Target, the [Ribosomal protein bS18]-alanine N-acetyltransferase from Rhodospirillales (the sequence may be one domain of it): MTTIIDATPAHAGVIAALHEMSFDASGDHWDEKSVAEILAMPGAFGLLIDIDGQPAGFILARLAADEAEIISIGIVEQARRQGLASDLLAAVRQRVQAKESRHLFLEVATDNSGAEAFYVSHGFKACGRRKDYYRRKNGRVDALVMRLEPVD
Starting binder, a 66-residue minibinder: NLRFRLSRDEFREFMIRMEEENPDKIFRFRNNGNKSYFWFRFGDFFFLFRYDPDDDDFKVTVFDLL

Folding the sequences together gives this model.
Amino acid sequence: MTTIIDATPAHAGVIAALHEMSFDASGDHWDEKSVAEILAMPGAFGLLIDIDGQPAGFILARLAADEAEIISIGIVEQARRQGLASDLLAAVRQRVQAKESRHLFLEVATDNSGAEAFYVSHGFKACGRRKDYYRRKNGRVDALVMRLEPVD
Amino acid sequence: NLRFRLSRDEFREFMIRMEEENPDKIFRFRNNGNKSYFWFRFGDFFFLFRYDPDDDDFKVTVFDLL
């Protein structure tokens, strides 16, 4: 049984741990302080998803003006391919719709074709590109900006 | 957050005890990518075990979820 709950400031450490476990292959992960800073941003919120009462994933998002942004989404390896990322995305979309009609944006590294394919399958479309946005060991990688139009 | 270390034997014994007390509710150990992680939630606490290959033990962090 899966459960989605709102993150509190007490969850910053758990989200940092889930981020580390979800992105271990890339070597890019946030510490607890960085997650706490994200959650403290105006309009920011986080969701946690559990399987059978055990933490399995997270999403961090932000509502700013008439836009909403997905900051990060992560699912631990053993919980992948069970629709959890889709469930988290759907919960964010419900939150965005409940407040007001908004465009939902995200940035994804151009070398992350798996994440890009995931967002395309959920109706996101490329709408921009940011040069040298992500730092890598051997240089920089562009970000693909993607947008999902609200549907009623 | 509470932080400490467990040897491999201490880790094994701890996990055996946790499974005995919660046989159907423990989400089992997980390994992710290039590092070995084990974790679970017990009540209002989240336990994270990071295997340290240099010392052949586990770094443990316990998060209070309240």

The binding site on the target mixed greasy and acidic features. Val14, Ala17, Leu18 and Met21 supplied a nonpolar helical surface, with Glu20, Asp24 and Glu32 adding negative charge close by. Gly53, Gln54 and Pro55 formed an edge with exposed backbone, and Val76 and Gln78 lay at another border. The starting binder met this surface mainly with its strands. Tyr37, Trp39 and Arg41 came from strand 2, Phe46, Leu48 and Arg50 from strand 3, and Phe63 from strand 4, while Phe27 reached Gln54 from a loop. Every structure and every binding effect described here was computed, not measured, so whether any of these designs binds in reality is unknown. Each variant below was built on the current lead and compared with it.

The variant Arg41Ile/Leu48Ala changed one residue in strand 2 and one in strand 3. It was predicted to be strongly deleterious, and the starting design stayed the current lead. The side chain of Arg41 had hydrogen-bonded to the backbone of target Gly53 and lain against Pro55, while its own backbone bonded to Gln54. Leu48 had rested on Met21. The model gave no reliable placement for the variant, so its new contacts cannot be read. A likely factor is that isoleucine cannot make the arginine side chain's hydrogen bond and alanine offers less nonpolar surface than leucine.

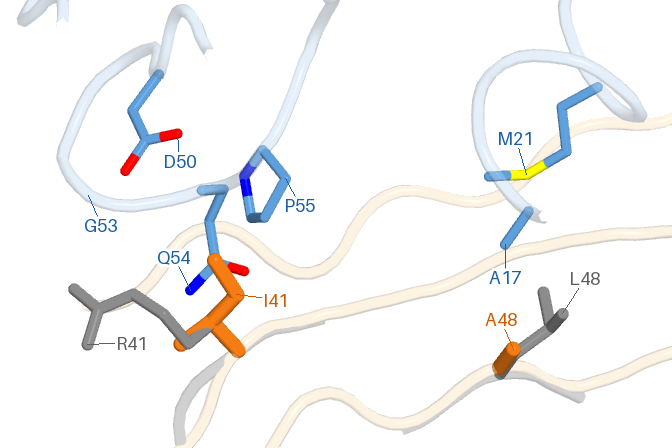
Arg41Ile and Leu48Ala near target residues Met21, Gly53, Gln54 and Pro55, laid onto the earlier design's pose, with the old side chains gray, the new ones orange and the target blue. These views use one predicted model apiece and draw its polar contacts as dashes; the discussion ignores those that don't recur across predictions.

Phe40Tyr/Phe46Val altered neighboring strands, 2 and 3. This pair was predicted to be harmful and was not carried forward. Phe40 had only grazed Gln54, whereas Phe46 had sat against Val14 and Pro55. No dependable pose came back for the variant. The smaller, non-aromatic valine may have covered less of that nonpolar pair, though the two mutations were not tested apart.

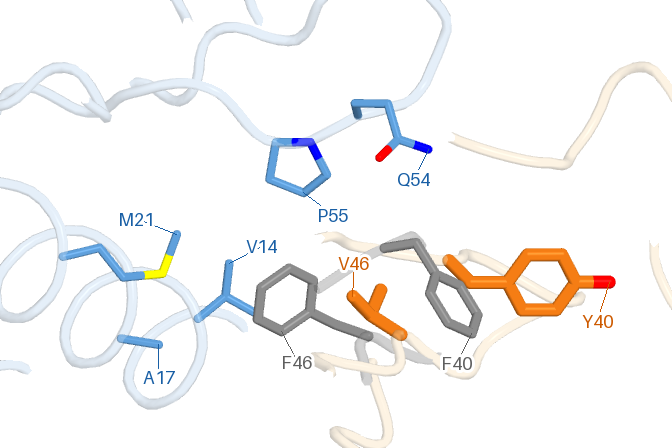
Phe46Val and Phe40Tyr near target residues Val14, Gln54 and Pro55.

In Phe27Leu/Tyr37Ile, two aromatic residues became aliphatic, one in a loop and one in strand 2. The variant was predicted to be strongly harmful, leaving the lead unchanged. Tyr37 had hydrogen-bonded to Glu20 and Asp24 while also resting on them and on Met21, and Phe27 had covered Gln54. The variant's own contacts could not be modelled with confidence. Isoleucine has no polar group to offer the two acids, which probably contributed to the loss.

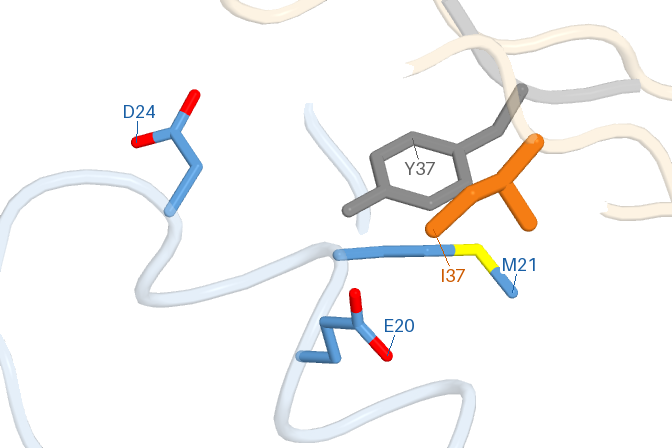
Tyr37Ile near target residues Glu20, Met21 and Asp24.

Arg50Leu/Phe63Leu placed leucine at one position in strand 3 and another in strand 4. It was predicted to be strongly deleterious, and the lead was kept. Arg50 had formed a salt bridge with Glu20, and Phe63 had lain over Gly13 and Val14. Where the new leucines would sit remained uncertain in the model. An uncharged leucine cannot form a salt bridge, which is a plausible part of the explanation.

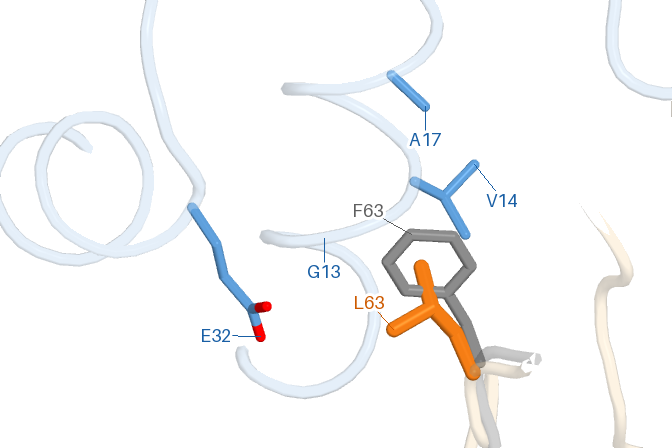
Phe63Leu near target residues Gly13 and Val14, laid onto the earlier design's pose.

The loop variant Phe27Pro/Arg30Met was predicted to be deleterious, and it was set aside. Phe27 had been in contact with Gln54, while Arg30 had come only marginally close to Gln78. The computed pose was too uncertain to show what replaced these contacts. Proline lacks the aromatic ring that had covered Gln54, and this may have mattered, but the effect of Arg30Met cannot be separated from it.

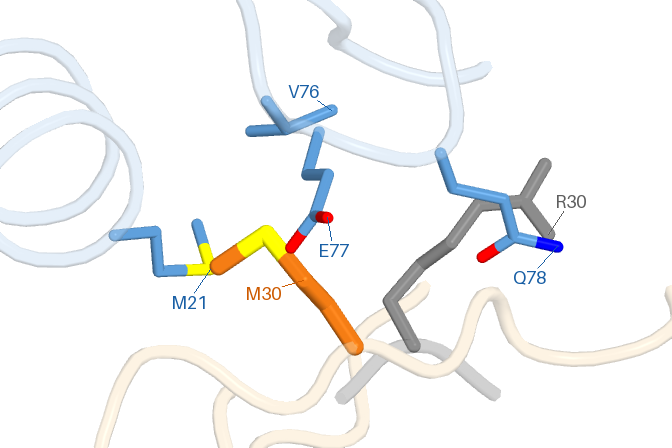
Arg30Met near target residues Val76, Glu77 and Gln78.

Ile26Thr/Asn32His/Phe46Tyr touched two loop positions and one in strand 3. The combination was predicted to be harmful, so the lead did not change. Ile26 had skimmed Gln54, Asn32 had lightly approached Asp24, Glu77 and Gln78, and Phe46 had rested on Val14 and Pro55. Again no trustworthy placement emerged. Tyrosine would bring a polar hydroxyl to a largely nonpolar spot, a possible but unproven cause.

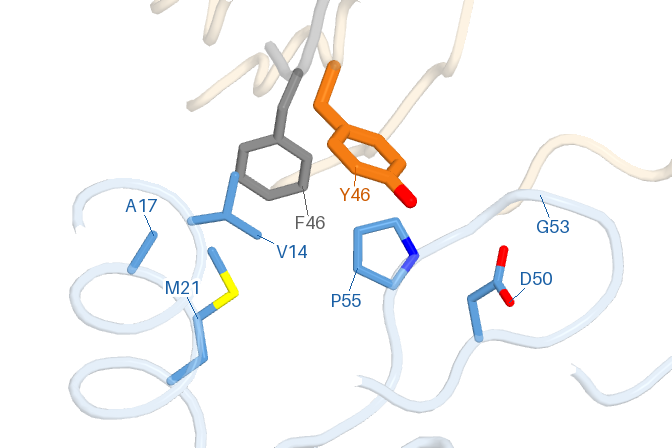
Phe46Tyr near target residues Val14 and Pro55.

Phe29Ala/Arg41Lys paired a loop mutation with one in strand 2. It was predicted to be neutral, and with nothing gained the lead stayed as it was. Residue 29 made only slight contact with Gln78 before and after. Lys41 kept the backbone hydrogen bond to Gln54 and the contact with Pro55, but gave up the side-chain bond to the backbone of Gly53 and gained a salt bridge with Asp50. The retained positive charge may explain why one polar contact could stand in for another.

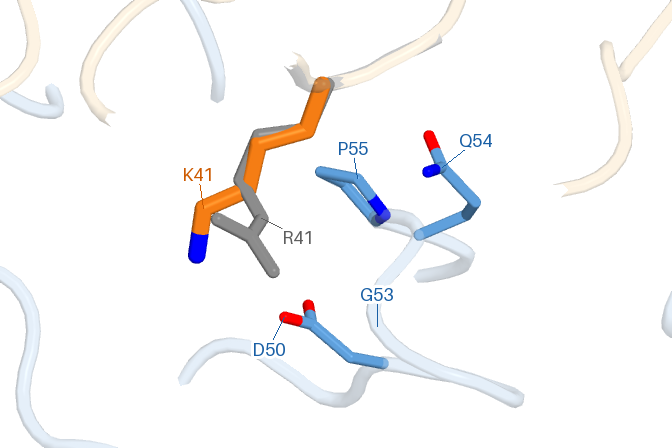
Arg41Lys near target residues Asp50, Gly53, Gln54 and Pro55.

With Leu48Gln/Phe63Trp, strand 3 received a polar side chain and strand 4 a larger aromatic one. The variant was predicted to be deleterious and was not adopted. Leu48 had leaned on Met21, and Phe63 on Gly13 and Val14. The new contacts could not be resolved. Polar glutamine is a poorer match than leucine for the nonpolar side chain of Met21, which may account for some of the loss.

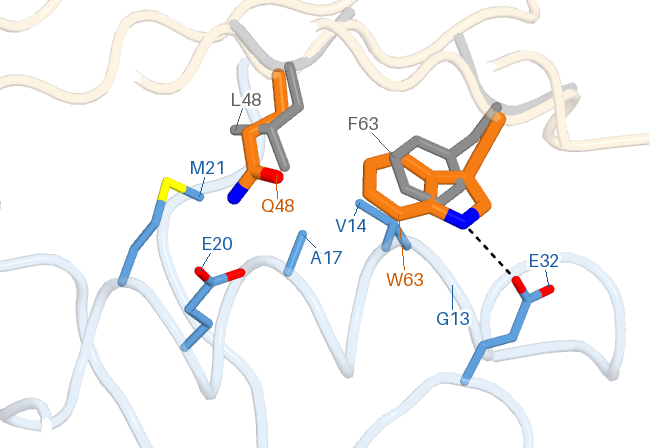
Phe63Trp and Leu48Gln near target residues Gly13, Val14 and Met21.

Ile26Asn/Leu48Phe changed a loop residue and the same strand 3 position. It was predicted to be beneficial and became the current lead. Asn26 formed a backbone hydrogen bond to Gln54, where Ile26 had merely brushed it. Phe48 kept Met21 and added Ala17 and Glu20. Trp39 also reached Gln78, although Phe63 and Leu65 lost their contacts with Val14. The larger nonpolar surface of phenylalanine probably suited this helical patch, but the share owed to Asn26 is unknown.

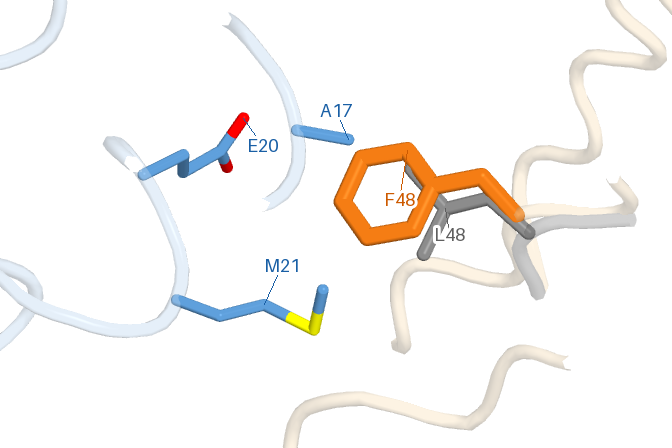
Leu48Phe near target residues Ala17, Glu20 and Met21.

Asn34Leu/Phe40Ile/Phe46Ala was built on that new lead, with one loop mutation and one each in strands 2 and 3. It was predicted to be strongly harmful, and the lead held. Asn34 had no steady target contact and Phe40 only a faint one with Gln54, while Phe46 had covered Val14 and Pro55. The model could not place the variant reliably. Alanine's small side chain may have left those two residues less covered, but any of the three mutations could have contributed.

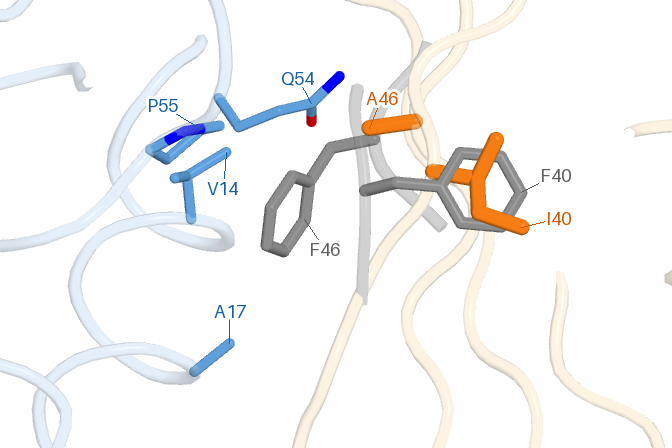
Phe46Ala and Phe40Ile near target residues Val14, Gln54 and Pro55, laid onto the earlier design's pose.

Phe29Pro/Trp39Leu/Phe46Ala trimmed three aromatic residues, in a loop, strand 2 and strand 3. The variant was predicted to be helpful and was carried forward. Pro29 kept only a trace of the earlier contact with Gln78. Trp39 had touched Met21, Val76 and Gln78 and hydrogen-bonded to the backbone of Pro55, whereas Leu39 settled against Leu18, Met21 and Pro55. Ala46 scarcely reached Val14, but Phe63 regained it, and the side chain of Arg30 now hydrogen-bonded to the backbone of Ile51 and Pro55. Leucine's nonpolar character fits its new neighbors, though the gain belongs to the set of three.

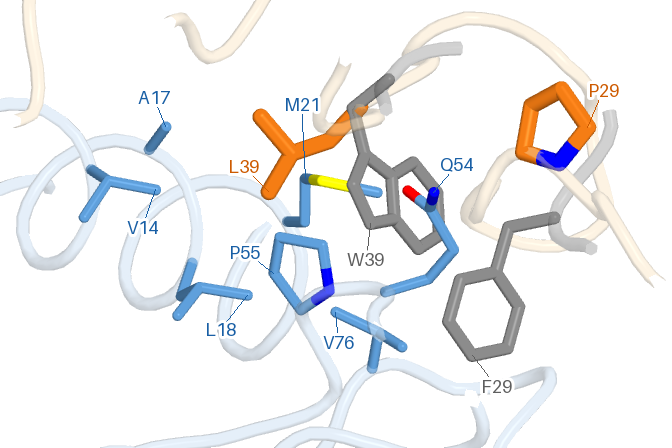
Trp39Leu and Phe29Pro near target residues Leu18, Met21, Pro55 and Val76.

Asn31Arg/Tyr37Phe/Leu66Gly combined two loop positions with one in strand 2. It was predicted to be deleterious, so the lead remained. Asn31 had hydrogen-bonded to Gln78 through both its backbone and its side chain, and Arg31 kept no steady contact. Phe37 still lay against Glu20, Met21 and Asp24 but lost the hydrogen bonds to both acids. Gly66 dropped a slight contact with Ala10, and Arg30 lost its bonds to the backbone of Ile51 and Pro55. The missing tyrosine hydroxyl is a reasonable partial explanation, not an isolated one.

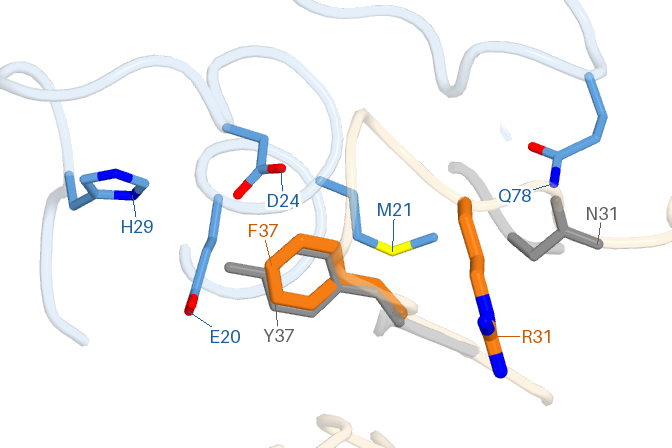
Tyr37Phe and Asn31Arg near target residues Glu20, Met21, Asp24 and Gln78.

Leu65His/Leu66Phe altered the tail of the binder. The pair was predicted to be harmful and was rejected. His65 rested on Ala10 and His11, and Phe66 reached Val14 and Pro55, where the two leucines had made only light contacts. Arg30, however, again lost its hydrogen bonds to the backbone of Ile51 and Pro55. The added tail contacts apparently did not compensate for that polar loss.

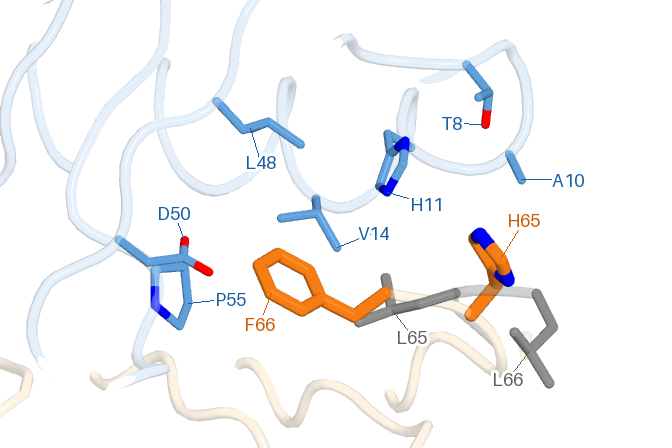
Leu65His and Leu66Phe near target residues Ala10, His11, Val14 and Pro55.

Asn1Ser/Arg41Tyr joined a mutation at the start of the chain to one in strand 2. It was predicted to be beneficial and became the current lead. Ser1 was left with a faint contact to Glu32 in place of Asn1's hydrogen bond. Tyr41 gave up the side-chain bond to the backbone of Gly53, kept its own backbone bond to Gln54, and spread over Val14, Gln54 and Pro55. Leu39 also gained Ala17, while Phe63 exchanged Val14 for Glu32. The aromatic ring probably suited the nonpolar Val14 and Pro55, though Asn1Ser was not tested separately.

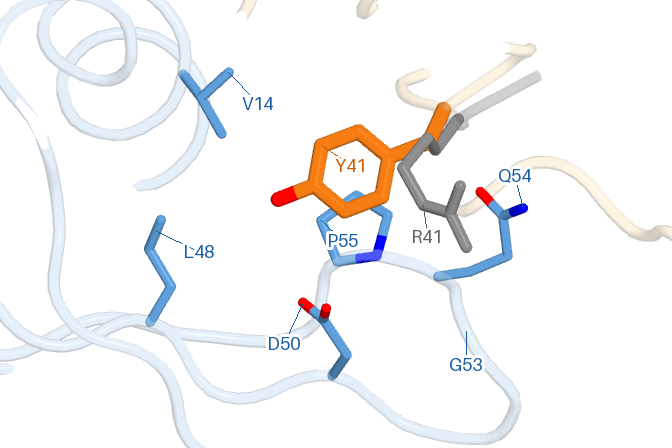
Arg41Tyr near target residues Val14, Gly53, Gln54 and Pro55.

Arg30Lys/Ala46Tyr changed a loop residue and one in strand 3. It was predicted to be deleterious and was not kept. Lys30 came only slightly near Gln78, losing Arg30's hydrogen bonds to the backbone of Ile51 and Pro55 and its contact with Val76. Tyr46 did gain Val14 and Pro55, but the whole binder shifted. Asn31 lost its backbone bond to Gln78, Leu39 lost Ala17, and Tyr41 lost Val14. With the pose itself altered, the contacts do not show which mutation was responsible.

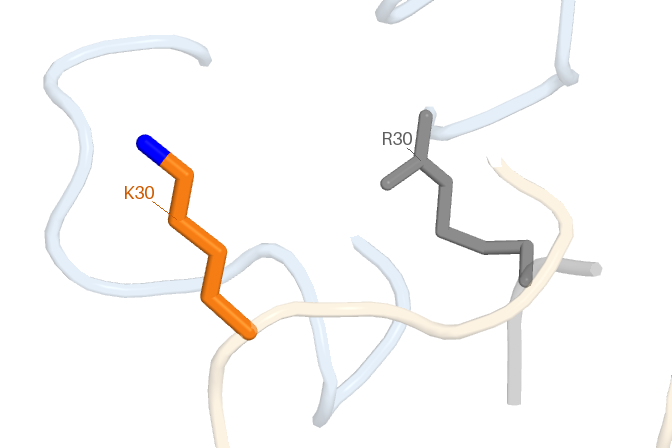
Arg30Lys, with the old binder laid onto the new pose and no target residue close enough to be drawn.

Lys35Arg/Leu39Met/Arg50Lys made three conservative exchanges, in a loop, strand 2 and strand 3. It was predicted to be harmful, and the lead stood. Residue 35 had no steady target contact either way, and Lys50 preserved the salt bridge with Glu20, as its positive charge allows. Met39 kept Ala17, Leu18 and Pro55 but traded Met21 for Val14. Arg30 lost its hydrogen bonds to the backbone of Ile51 and Pro55, which new backbone bonds from Arg28 to Gln54 and Asn34 to Gln78 seemingly did not offset.

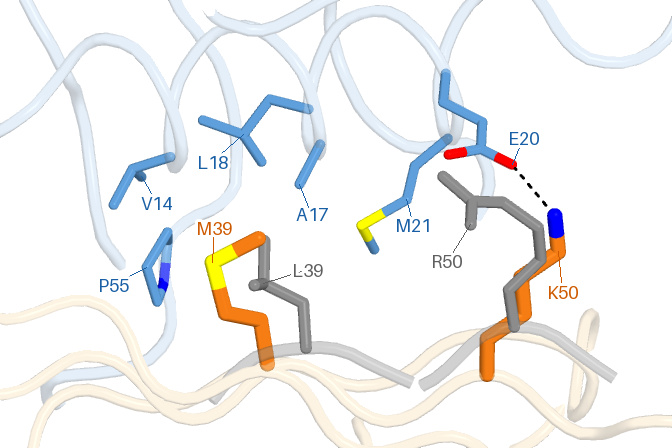
Leu39Met and Arg50Lys near target residues Val14, Ala17, Glu20, Met21 and Pro55.

Ile16Arg/Leu39Met repeated the methionine alongside a mutation in helix 1. It was predicted to be deleterious, and the lead was retained. Residue 16 had no steady target contact before or after. Met39 made the same trade of Met21 for Val14, and Arg30 once more lost its bonds to the backbone of Ile51 and Pro55, despite new contacts from Arg28 and Phe38 to Gln54. The repeated pattern suggests that Leu39Met is unfavorable here, but neither variant tested it alone.

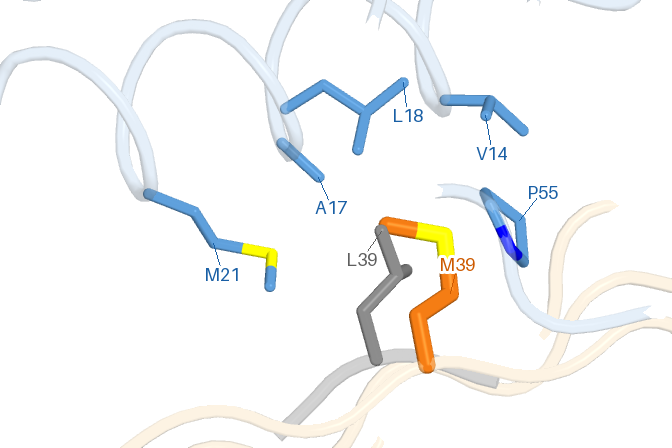
Leu39Met near target residues Val14, Ala17, Leu18, Met21 and Pro55.

The overall best was the lead established by Asn1Ser/Arg41Tyr, which also carried Ile26Asn, Phe29Pro, Trp39Leu, Phe46Ala and Leu48Phe. It was predicted to be far better than the starting design, with a confidently modelled interface.

Best design: SLRFRLSRDEFREFMIRMEEENPDKNFRPRNNGNKSYFLFYFGDFAFFFRYDPDDDDFKVTVFDLL

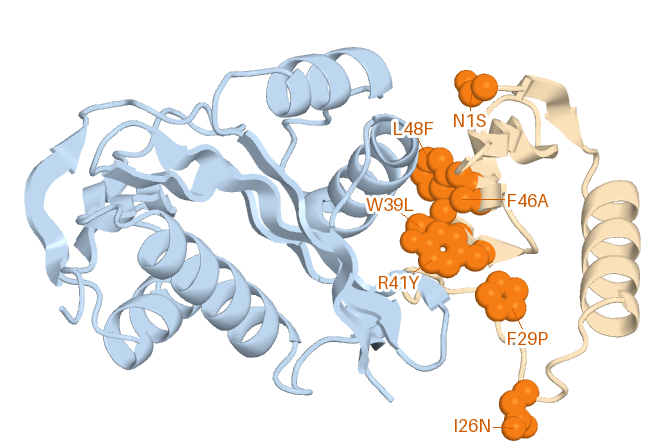
The whole final complex, with the target pale blue, the binder pale orange and the side chains that differ from the start shown as orange spheres.

For this target, the predictions favor a nonpolar center with polar anchors around it. Positions 39 and 48 carry the center, where Leu39 covers Ala17, Leu18, Met21 and Pro55, and Phe48 covers Ala17, Glu20 and Met21. Small or polar replacements at 48 came out worse, as did methionine at 39, always in company with other mutations. Beside this center, Glu20 and Asp24 call for a hydrogen-bonding aromatic at 37, best met by tyrosine, and Glu20 for a positive charge at 50. Lysine at 50 kept the salt bridge, so its own effect remains open.

At the Gln54 and Pro55 edge, the predictions favor an aromatic at 27 and tyrosine at 41, where lysine was tolerated in place of arginine. Arg30 deserves protection, because every variant that lost its bonds to the backbone of Ile51 and Pro55 was predicted to be worse, although other changes came with each loss. Asn31 adds a backbone bond to Gln78, and phenylalanine at 63 outperformed the variants carrying leucine or tryptophan there. Position 46 depends on context, since alanine appeared in both a strongly harmful and a helpful combination. What to avoid, on these predictions, is removing charge or hydrogen-bonding groups that face the acids, shrinking the residue over Met21, and counting new contacts at the edge as a gain when Arg30 loses its hold.